The target was a DUF2750 domain-containing protein from Alphaproteobacteria, possibly a single domain of it. Its site was a largely helical surface, rich in charged residues and bordered by loops and strands.

Target sequence: MSIAAAHYEIFYKEIAESGVVWTIRDDAGFPTSTNQSNEAAMPFWSSETRARLTIETVASYRDFTPHQLTLEVFRDRWLVGLEKDALRVGINWSGERATGFDVAPVDVRRRLASGS

Starting antibody Fv: VH: EVQLLESGGGLVQPGGSLRLSCAASGFTFSGYSMSWVRQAPGKGLEWVSSIIFPTGNIYYADSVKGRFTISRDNSKNTLYLQMNSLRAEDTAVYYCAREGNPYLDPDEDEPVWGQGTTVTVSS VL: QAVLTQPASLSASPGASASLTCTLRSGINVGDYSIYWYQQKPGSPPQYLLRYISDSSKQQGSGVPSRFSGSKDASANAGILLISGLQSEDEADYYCMIEQSGRQVFGGGTKLTVL

Folding the sequences together gives this model.
């Protein structure tokens, strides 16, 4: 199992246990990143520690701060908004290049409905 | 108080052009997705185009793609719709709308619509 | 098949309740969408009423009376606007809308008559 696959699977376990999800923001809003296939994603982390590590590690994120969501707000409001905005969900991105799995919001919502 | 005021409608011949403007006030314009929605006489609501916050991505209804261009000027708090190659079926009231922003506080996530401006495309 | 289907008309008596449906086509699931509702009276722009995704994630529009409420019927794949204690001023066209991949999709509208 790759590091990205491990981070992807642990995401769901951790948010189910804590009831919260993390992203990052600055005064202009929430960051997105676009891959080579022109697919944009917004990043989320299953813990504050993971989000802070990414802020500290990724140069372009240095001025961002952690932003907490309840699992309910994430599932019921943000995932719907990401689908509306044609954004993928970046799951537990890590490392200096902020790499990881990007998945469709509908697949995240289905996984949350089935996994607990 | 959030306000949207459309202008630029009028009578135009088929094949002609019009530019609609929407002056926004009472909110942070650059932080919201904006859209145009139209309603032909006696008909329902039809979405025309949106420009999305935070990505800036632009989407068009298939019926207008290639003929209409949405744009915004955040320094002037103004949304635009450039309409080219107009057809009789483009005859409608055109509404400017601020979309809800799901990433803001829920109390500030209310859609708001303007009063509309009328476009008539007729020989 | 239209993405959203609404009945063209509905009649109900003053003081009664009206249940307006907004049915999503097969292939998409009402549970995945926030259902927006708009009221439009003749000669006026549409007015936002409310949106509903779940009881924990819903919003009443500013100034919209509490007798307007949203819900979903998962078995019918439909959003529902309930108007209780109907008043004559509730006579209007009602539109549902969903947001989908950067686009908005409106239902055809229901004309509510209060008799």
């Amino acid at each position: 199992m790759s590091i990205a696959a491990a981070h992807y699977e642990i995401f769901y376990k951790e948010i189910a246990e804590s009831g919260v999800v993390w992203t990052i923001r600055d005064d202009a809003g929430f960051p997105t990143s676009t891959n080579q296939s022109n697919e944009a994603a917004m990043p989320f982390w299953s813990s504050e520690t993971r989000a802070r590590l990414t802020i500290e590690t990724v140069a372009s994120y240095r001025d961002f701060t952690p932003h907490q969501l309840t699992l309910e707000v994430f599932r019921d409001r943000w995932l719907v908004g990401l689908e509306k905005d044609a954004l993928r969900v970046g799951i537990n991105w890590s490392g200096e290049r902020a790499t990881g799995f990007d998945v469709a919001p509908v697949d995240v919502r289905r996984r949350l409905a089935s996994g607990s | 108080e959030v306000q949207l005021l459309e202008s630029g409608g009028g009578l135009v011949q088929p094949g002609g052009s019009l530019r609609l403007s929407c002056a926004a006030s009472g909110f942070t314009f650059s932080g919201y997705s904006m859209s145009w929605v139209r309603q032909a006489p006696g008909k329902g609501l039809e979405w025309v185009s949106s420009i999305i916050f935070p990505t800036g991505n632009i989407y068009y209804a298939d019926s207008v793609k290639g003929r209409f261009t949405i744009s915004r000027d955040n320094s002037k708090n103004t949304l635009y719709l450039q309409m080219n190659s107009l057809r009789a079926e483009d005859t409608a009231v055109y509404y400017c709308a601020r979309e809800g922003n799901p990433y803001l506080d829920p109390d500030e996530d209310e859609p708001v619509w303007g009063q509309g401006t009328t476009v008539t495309v007729s020989s | 098949q239209a993405v959203l289907t609404q009945p063209a008309s509905l009649s109900a008596s003053p003081g009664a309740s009206a249940s307006l449906t907004c049915t999503l086509r097969s292939g998409i699931n009402v549970g995945d969408y926030s259902i927006y509702w708009y009221q439009q009276k003749p000669g006026s722009p549409p007015q936002y009423l409310l949106r509903y995704i779940s009881d924990s994630s819903k919003q009443q529009g500013s100034g919209v009376p509490s007798r307007f409420s949203g819900s979903k019927d998962a078995s019918a794949n439909a959003g529902i606007l309930l108007i209780s204690g109907l008043q004559s001023e509730d006579e209007a066209d009602y539109y549902c809308m969903i947001e989908q991949s950067g686009r908005q999709v409106f239902g055809g509208g229901t004309k509510l008559t209060v008799l």

Numbering runs sequentially along each chain. All structures and binding outcomes here were computed, not measured.

Initially, heavy-chain Tyr103 lay against target Phe30, Trp78, Leu82 and Asp85, while acidic residues in the same loop, CDR-H3, paired with target Arg77 and Lys84. Each trial was compared with the best design so far, the incumbent.

The first trial combined heavy-chain G100S and D109S with light-chain N29S. Gly100 had grazed target Lys84, Asp109 had formed a salt bridge with target Arg77, and Asn29 had no steady contact. The set was worth a look, because it greatly improved predicted binding, becoming the incumbent. The bridge vanished, but light-chain Glu99 gained one to target Lys84, and light-chain Ser101 gained a hydrogen bond to target Glu83. Light-chain Arg51 no longer sat near target Arg77, so reduced repulsion may have helped.

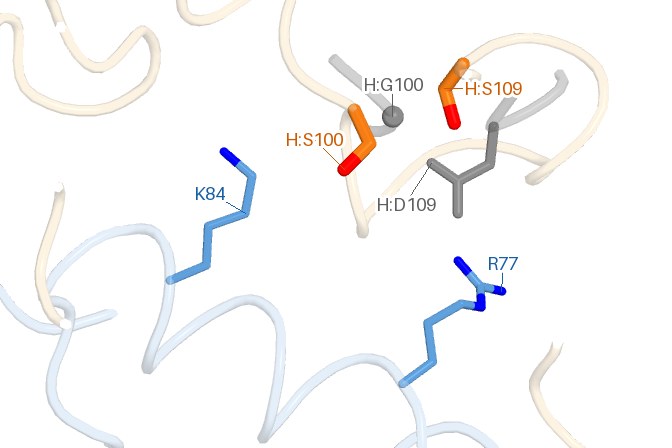
Heavy-chain D109S and G100S beside target Arg77 and Lys84, with old side chains gray, new ones orange and target residues blue. Dashes in these pictures mark polar contacts in a single prediction; the description keeps to bonds found in a majority of the models.

Light-chain S34P and S56G replaced serines that respectively brushed target Val80 and hydrogen-bonded to target Asp76. Incorporating them reduced predicted affinity. Pro34 rested against Val80, but Gly56 made no steady contact, and light-chain Asp32 lost target Val106 and Arg110. Proline's rigidity may have shifted CDR-L1.

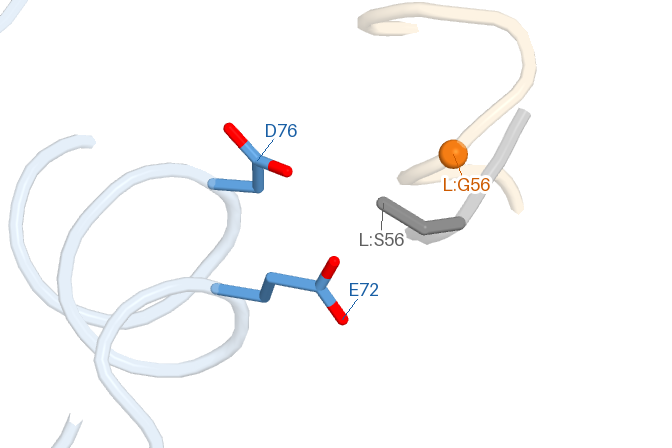
Light-chain S56G beside target Glu72 and Asp76.

Next came heavy-chain S33D and light-chain S54V. Ser33 had skimmed target Lys84 and Asp85, and Ser54 had hydrogen-bonded to target Asp76. With both introduced, the computed verdict for binding was impairment. Asp33 bridged to Lys84, but heavy-chain Glu99 lost its own bridge there, and Val54 lost the bond to Asp76. The new aspartate also approached Asp85, probably adding repulsion.

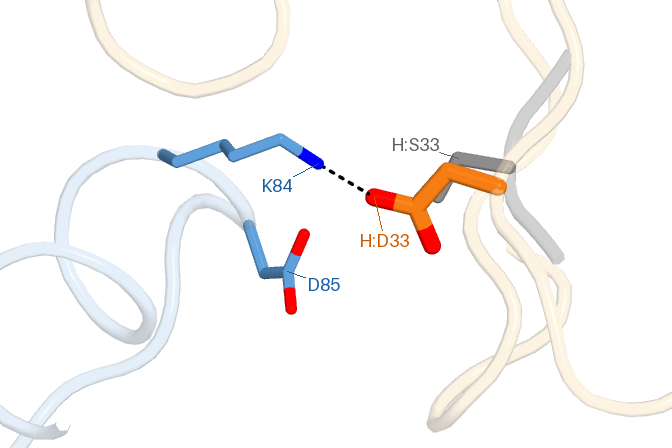
Heavy-chain S33D beside target Lys84 and Asp85.

The fourth trial joined heavy-chain Y103M to light-chain S56K and S101N. Tyr103 had nestled among target Phe30, Met42, Trp78 and Leu82, hydrogen-bonding to Asp85 and the Gly81 backbone. Ser56 and Ser101 had bonded to target Asp76 and Glu83, respectively. The combination merited attention, because it severely impaired modelled binding. Met103 held only target Trp78 and, through its backbone, Arg77, while the serines' bonds disappeared. Losing tyrosine's ring and hydroxyl plausibly contributed.

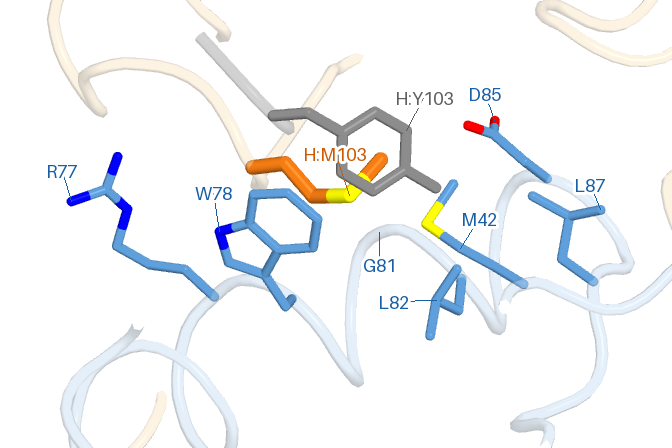
Heavy-chain Y103M among target Met42, Trp78, Leu82 and Asp85.

Heavy-chain S100V and Y103I, with light-chain S54Y, altered a glancing contact with target Lys84, the tyrosine in its pocket and a hydrogen bond to target Asp76. Incorporating them sharply reduced predicted affinity. The antibody could not be placed reliably, so no contacts explained the loss.

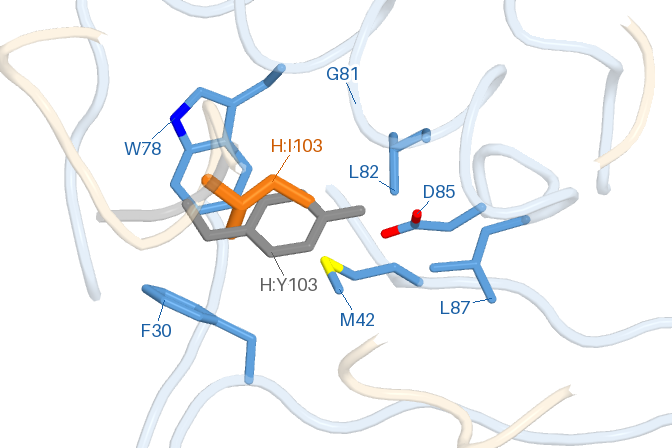
Heavy-chain Y103I among target Phe30, Met42, Trp78 and Leu82.

The sixth trial made heavy-chain E99Y with light-chain E99D and S101N. Each glutamate had formed a salt bridge with target Lys84, and Ser101 had bonded to target Glu83. The predicted verdict was a large impairment. The antibody adopted a different pose, with none of the new residues steadily touching the target. Removing one acid and shortening the other may have released Lys84.

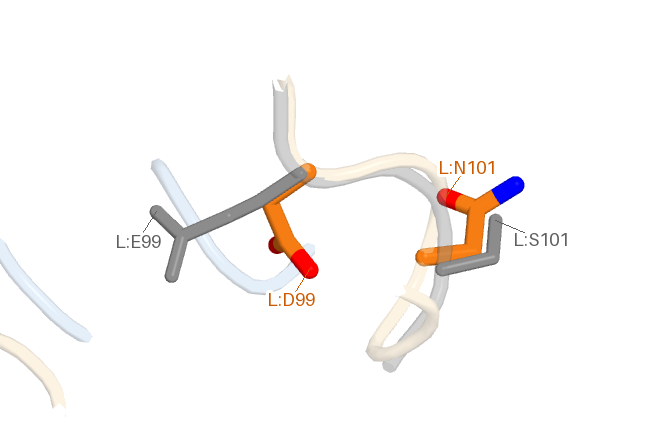
Light-chain S101N and E99D, with the old binder laid onto the new pose.

Heavy-chain T55Y and Y103M changed a threonine resting on target Leu87 and the pocket tyrosine. The pair was instructive, because it left predicted binding far weaker. No dependable pose emerged to show why.

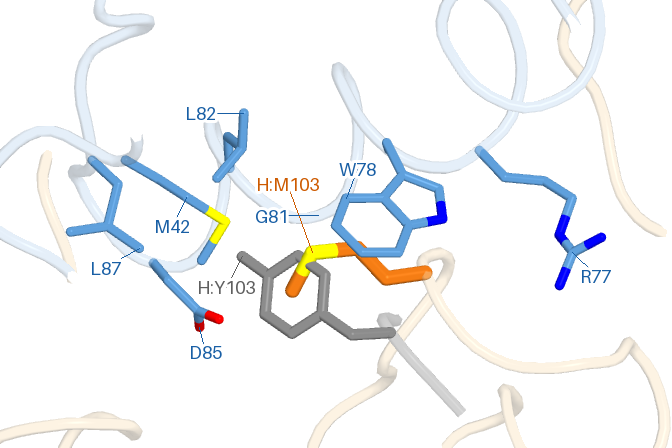
Heavy-chain Y103M near target Trp78, Leu82, Asp85 and Leu87.

Heavy-chain P102H was tried with light-chain S101E and G102Y. Pro102 had lain against target Gly81 and made a backbone bond to Arg77, while Ser101 and Gly102 had paired backbone to backbone with target Glu83 and Lys84. Incorporating the mutations greatly lowered expected affinity. His102 stayed against Gly81, and light-chain Tyr102 leaned on target Glu83, Lys84 and Ala86, but the backbone pairing was gone. Added bulk may have kept CDR-L3 from approaching closely.

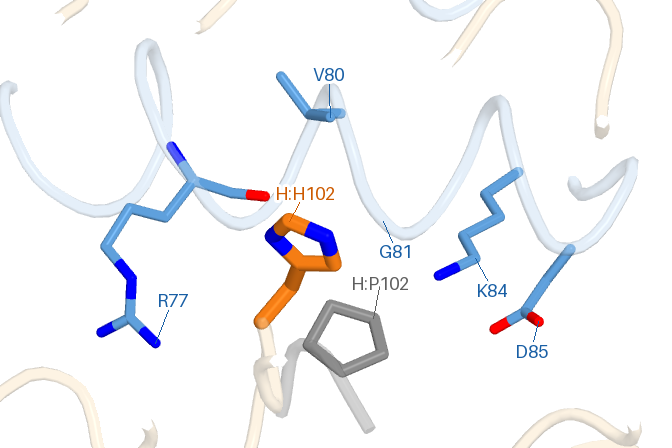
Heavy-chain P102H near target Arg77, Gly81 and Lys84.

The ninth trial combined heavy-chain I58K and E99Q with the light-chain reversion S29N. Ile58 had no steady contact, Glu99 had bridged to target Lys84, and Ser29 had grazed target Arg110. Once these were introduced, the computed verdict was improvement, and the variant became the incumbent. Gln99 hydrogen-bonded to Lys84, and heavy-chain Pro102 now touched that lysine too, while Lys58 and Asn29 had no steady partners. A neutral amide apparently sufficed, perhaps because light-chain Glu99 already supplied a countercharge.

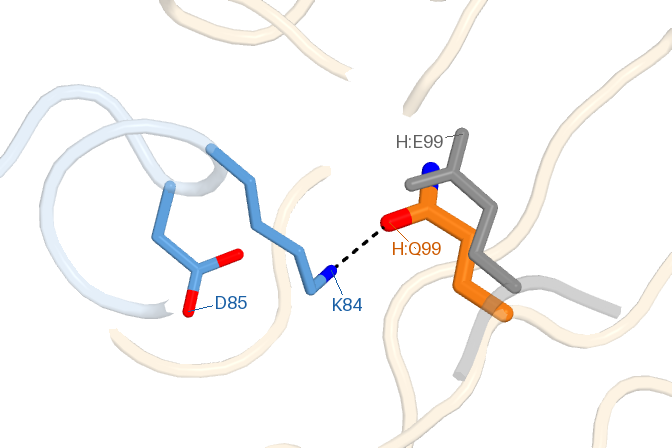
Heavy-chain E99Q beside target Lys84 and Asp85.

Heavy-chain Q99N and Y103M shortened the glutamine bonded to target Lys84 and replaced the pocket tyrosine. They deserved a look, because they weakened predicted binding drastically. Asn99 scarcely reached Lys84. Met103 contacted target Met42, Trp78 and Leu82 but lacked tyrosine's hydrogen bonds, suggesting that hydrophobic contact alone served this pocket poorly.

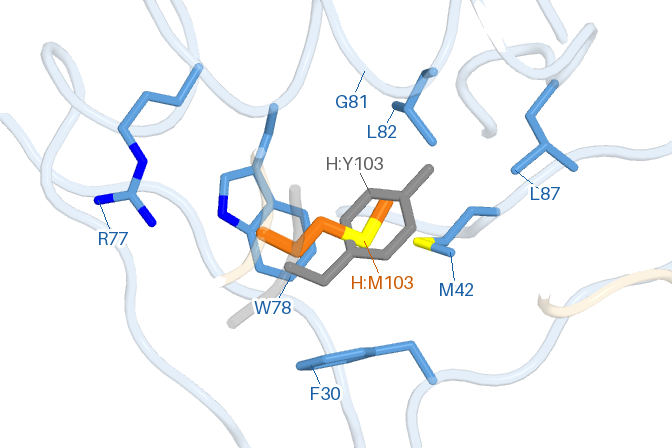
Heavy-chain Y103M among target Phe30, Met42, Trp78 and Leu82.

Light-chain Y33R, I53L and S57I followed. Tyr33 had brushed target Val80 and Glu83, Ile53 had rested on target Asp76 and Val80, and Ser57 on Asp76. Incorporating them reduced modelled affinity. Arg33 gained a salt bridge to Glu83, Leu53 moved to target Arg109, and Ile57 kept Asp76. However, heavy-chain Tyr103 lost packing against target Phe30, Met42 and Asp85, which may have outweighed the new bridge.

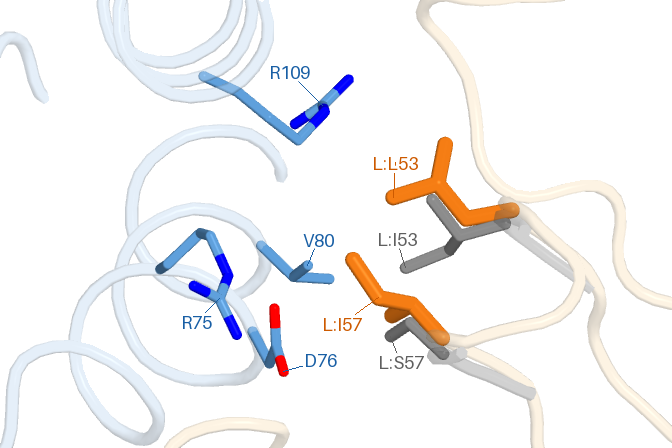
Light-chain I53L and S57I near target Asp76, Val80 and Arg109, with the old binder laid onto the new pose.

The twelfth trial made heavy-chain P54L and S100N. Pro54 had lain against target Leu87, and Ser100 had skimmed target Lys84. With both in place, the predicted verdict was improvement, giving a new incumbent. Leu54 retained Leu87, Asn100 made a backbone hydrogen bond to Lys84, and light-chain Ser57 gained one to the backbone of target Asp76. Leucine may have suited the hydrophobic edge while the added bonds steadied the interface, though neither mutation was tested alone.

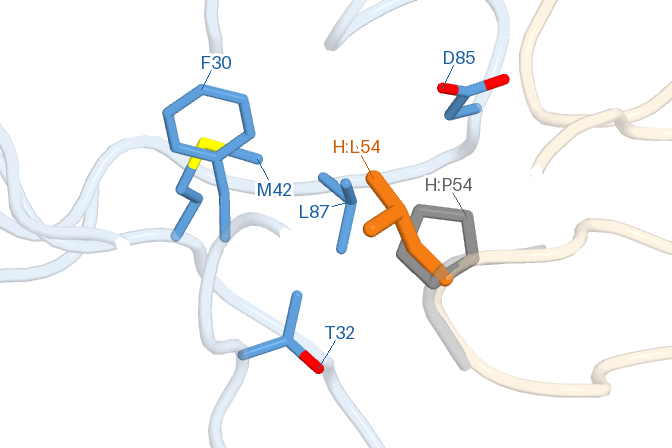
Heavy-chain P54L near target Phe30, Met42 and Leu87.

Light-chain Y33I and G102E replaced the tyrosine grazing target Val80 and Glu83 and the glycine bonded to the backbone of target Lys84. The pair was worth examining, because it impaired predicted binding. Ile33 made no steady contact, and Glu102 touched target Ala86 instead of Lys84. Heavy-chain Asn100 lost its bond to Lys84, and Pro102 its packing there, suggesting that the contacts around this lysine were interdependent.

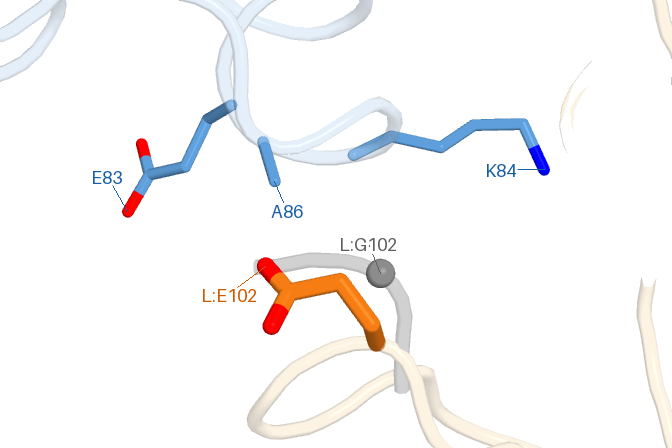
Light-chain G102E beside target Glu83, Lys84 and Ala86.

Heavy-chain S33R came with light-chain Y33T and S56V. Ser33 had lightly touched target Asp85, Tyr33 had brushed target Val80 and Glu83, and Ser56 had hydrogen-bonded to target Glu72 and Asp76. Incorporating them cut expected affinity steeply. Valine lacks serine's hydroxyl, but without a trustworthy pose the cause remained open.

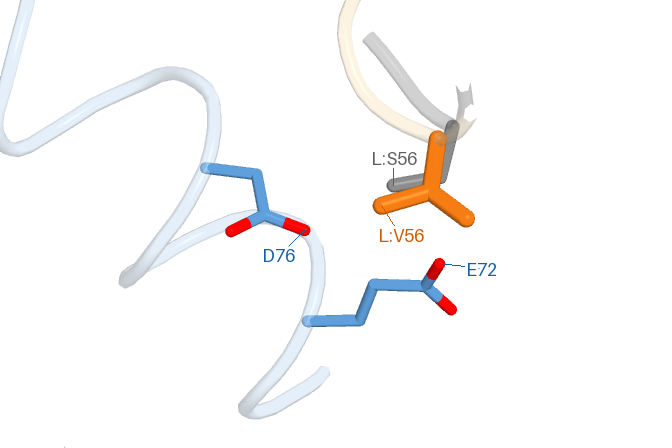
Light-chain S56V near target Glu72 and Asp76, with the variant laid onto the incumbent's pose.

The fifteenth trial combined heavy-chain P106T, at a proline resting on target Arg77, with light-chain Y33D and S56Q, at the same tyrosine and serine. The computed verdict was essentially no change, and the incumbent stayed. Thr106 made a backbone bond to Arg77, Asp33 had no steady contact, and Gln56 only grazed target Asp76. New packing by heavy-chain Leu54 and Thr55 on target Met42 and Leu87 may have offset the light-chain losses, which included Glu99's salt bridge.

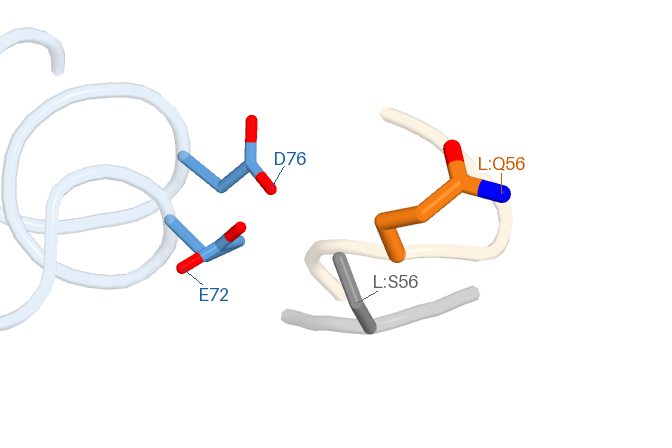
Light-chain S56Q beside target Glu72 and Asp76.

Heavy-chain Y103D and light-chain G102D put acids in place of the pocket tyrosine and the glycine paired with target Lys84. They were worth noting, because they severely impaired predicted binding. No reliable pose was found, though burying a charge among hydrophobic residues would probably be costly.

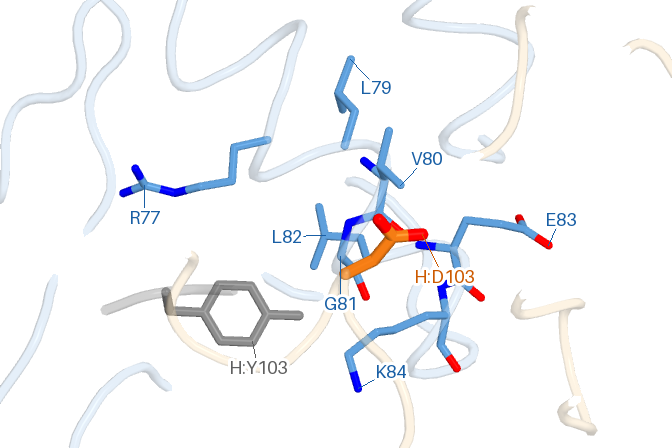
Heavy-chain Y103D near target Arg77, Gly81 and Leu82, with the variant laid onto the incumbent's pose.

The best design overall came from the twelfth trial. Relative to the start it carried heavy-chain P54L, I58K, E99Q, G100N and D109S, with an unchanged light chain. Its interface was confidently modelled, and its predicted binding ranked far above the start's.

Final sequence: VH: EVQLLESGGGLVQPGGSLRLSCAASGFTFSGYSMSWVRQAPGKGLEWVSSIIFLTGNKYYADSVKGRFTISRDNSKNTLYLQMNSLRAEDTAVYYCARQNNPYLDPDESEPVWGQGTTVTVSS VL: QAVLTQPASLSASPGASASLTCTLRSGINVGDYSIYWYQQKPGSPPQYLLRYISDSSKQQGSGVPSRFSGSKDASANAGILLISGLQSEDEADYYCMIEQSGRQVFGGGTKLTVL

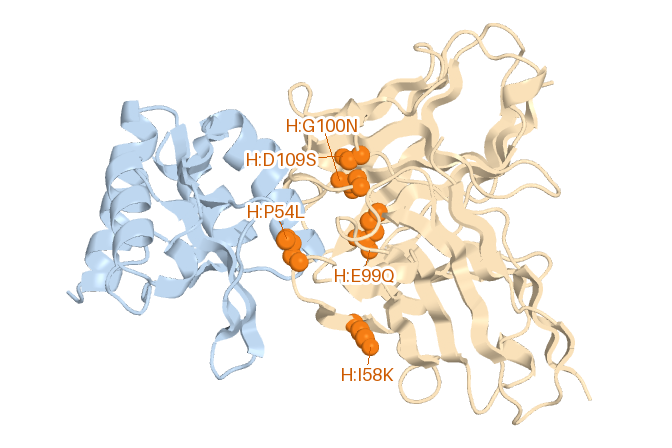
The final complex, with the target pale blue, the binder pale orange and side chains differing from the start as orange spheres.

Above all, the predictions favored tyrosine at heavy-chain 103, its ring among target Phe30, Met42, Trp78 and Leu82, with hydrogen bonds to Gly81 and Asp85. Every variant replacing it fared far worse, although each carried other mutations. Around target Lys84, they favored the neutral amides of heavy-chain Gln99 and Asn100, the acid of light-chain Glu99, and small light-chain Ser101 and Gly102 for backbone pairing. Hydrophobic heavy-chain Leu54 and light-chain Ile53 covered target Leu87 and Val80, while CDR-L2 serines offered hydroxyls to target Glu72 and Asp76, with some latitude at light-chain 56. The predictions disfavored combinations placing bulk or charge at light-chain 102, or charge at heavy-chain 33, and did not reward new salt bridges that came at the expense of these central contacts.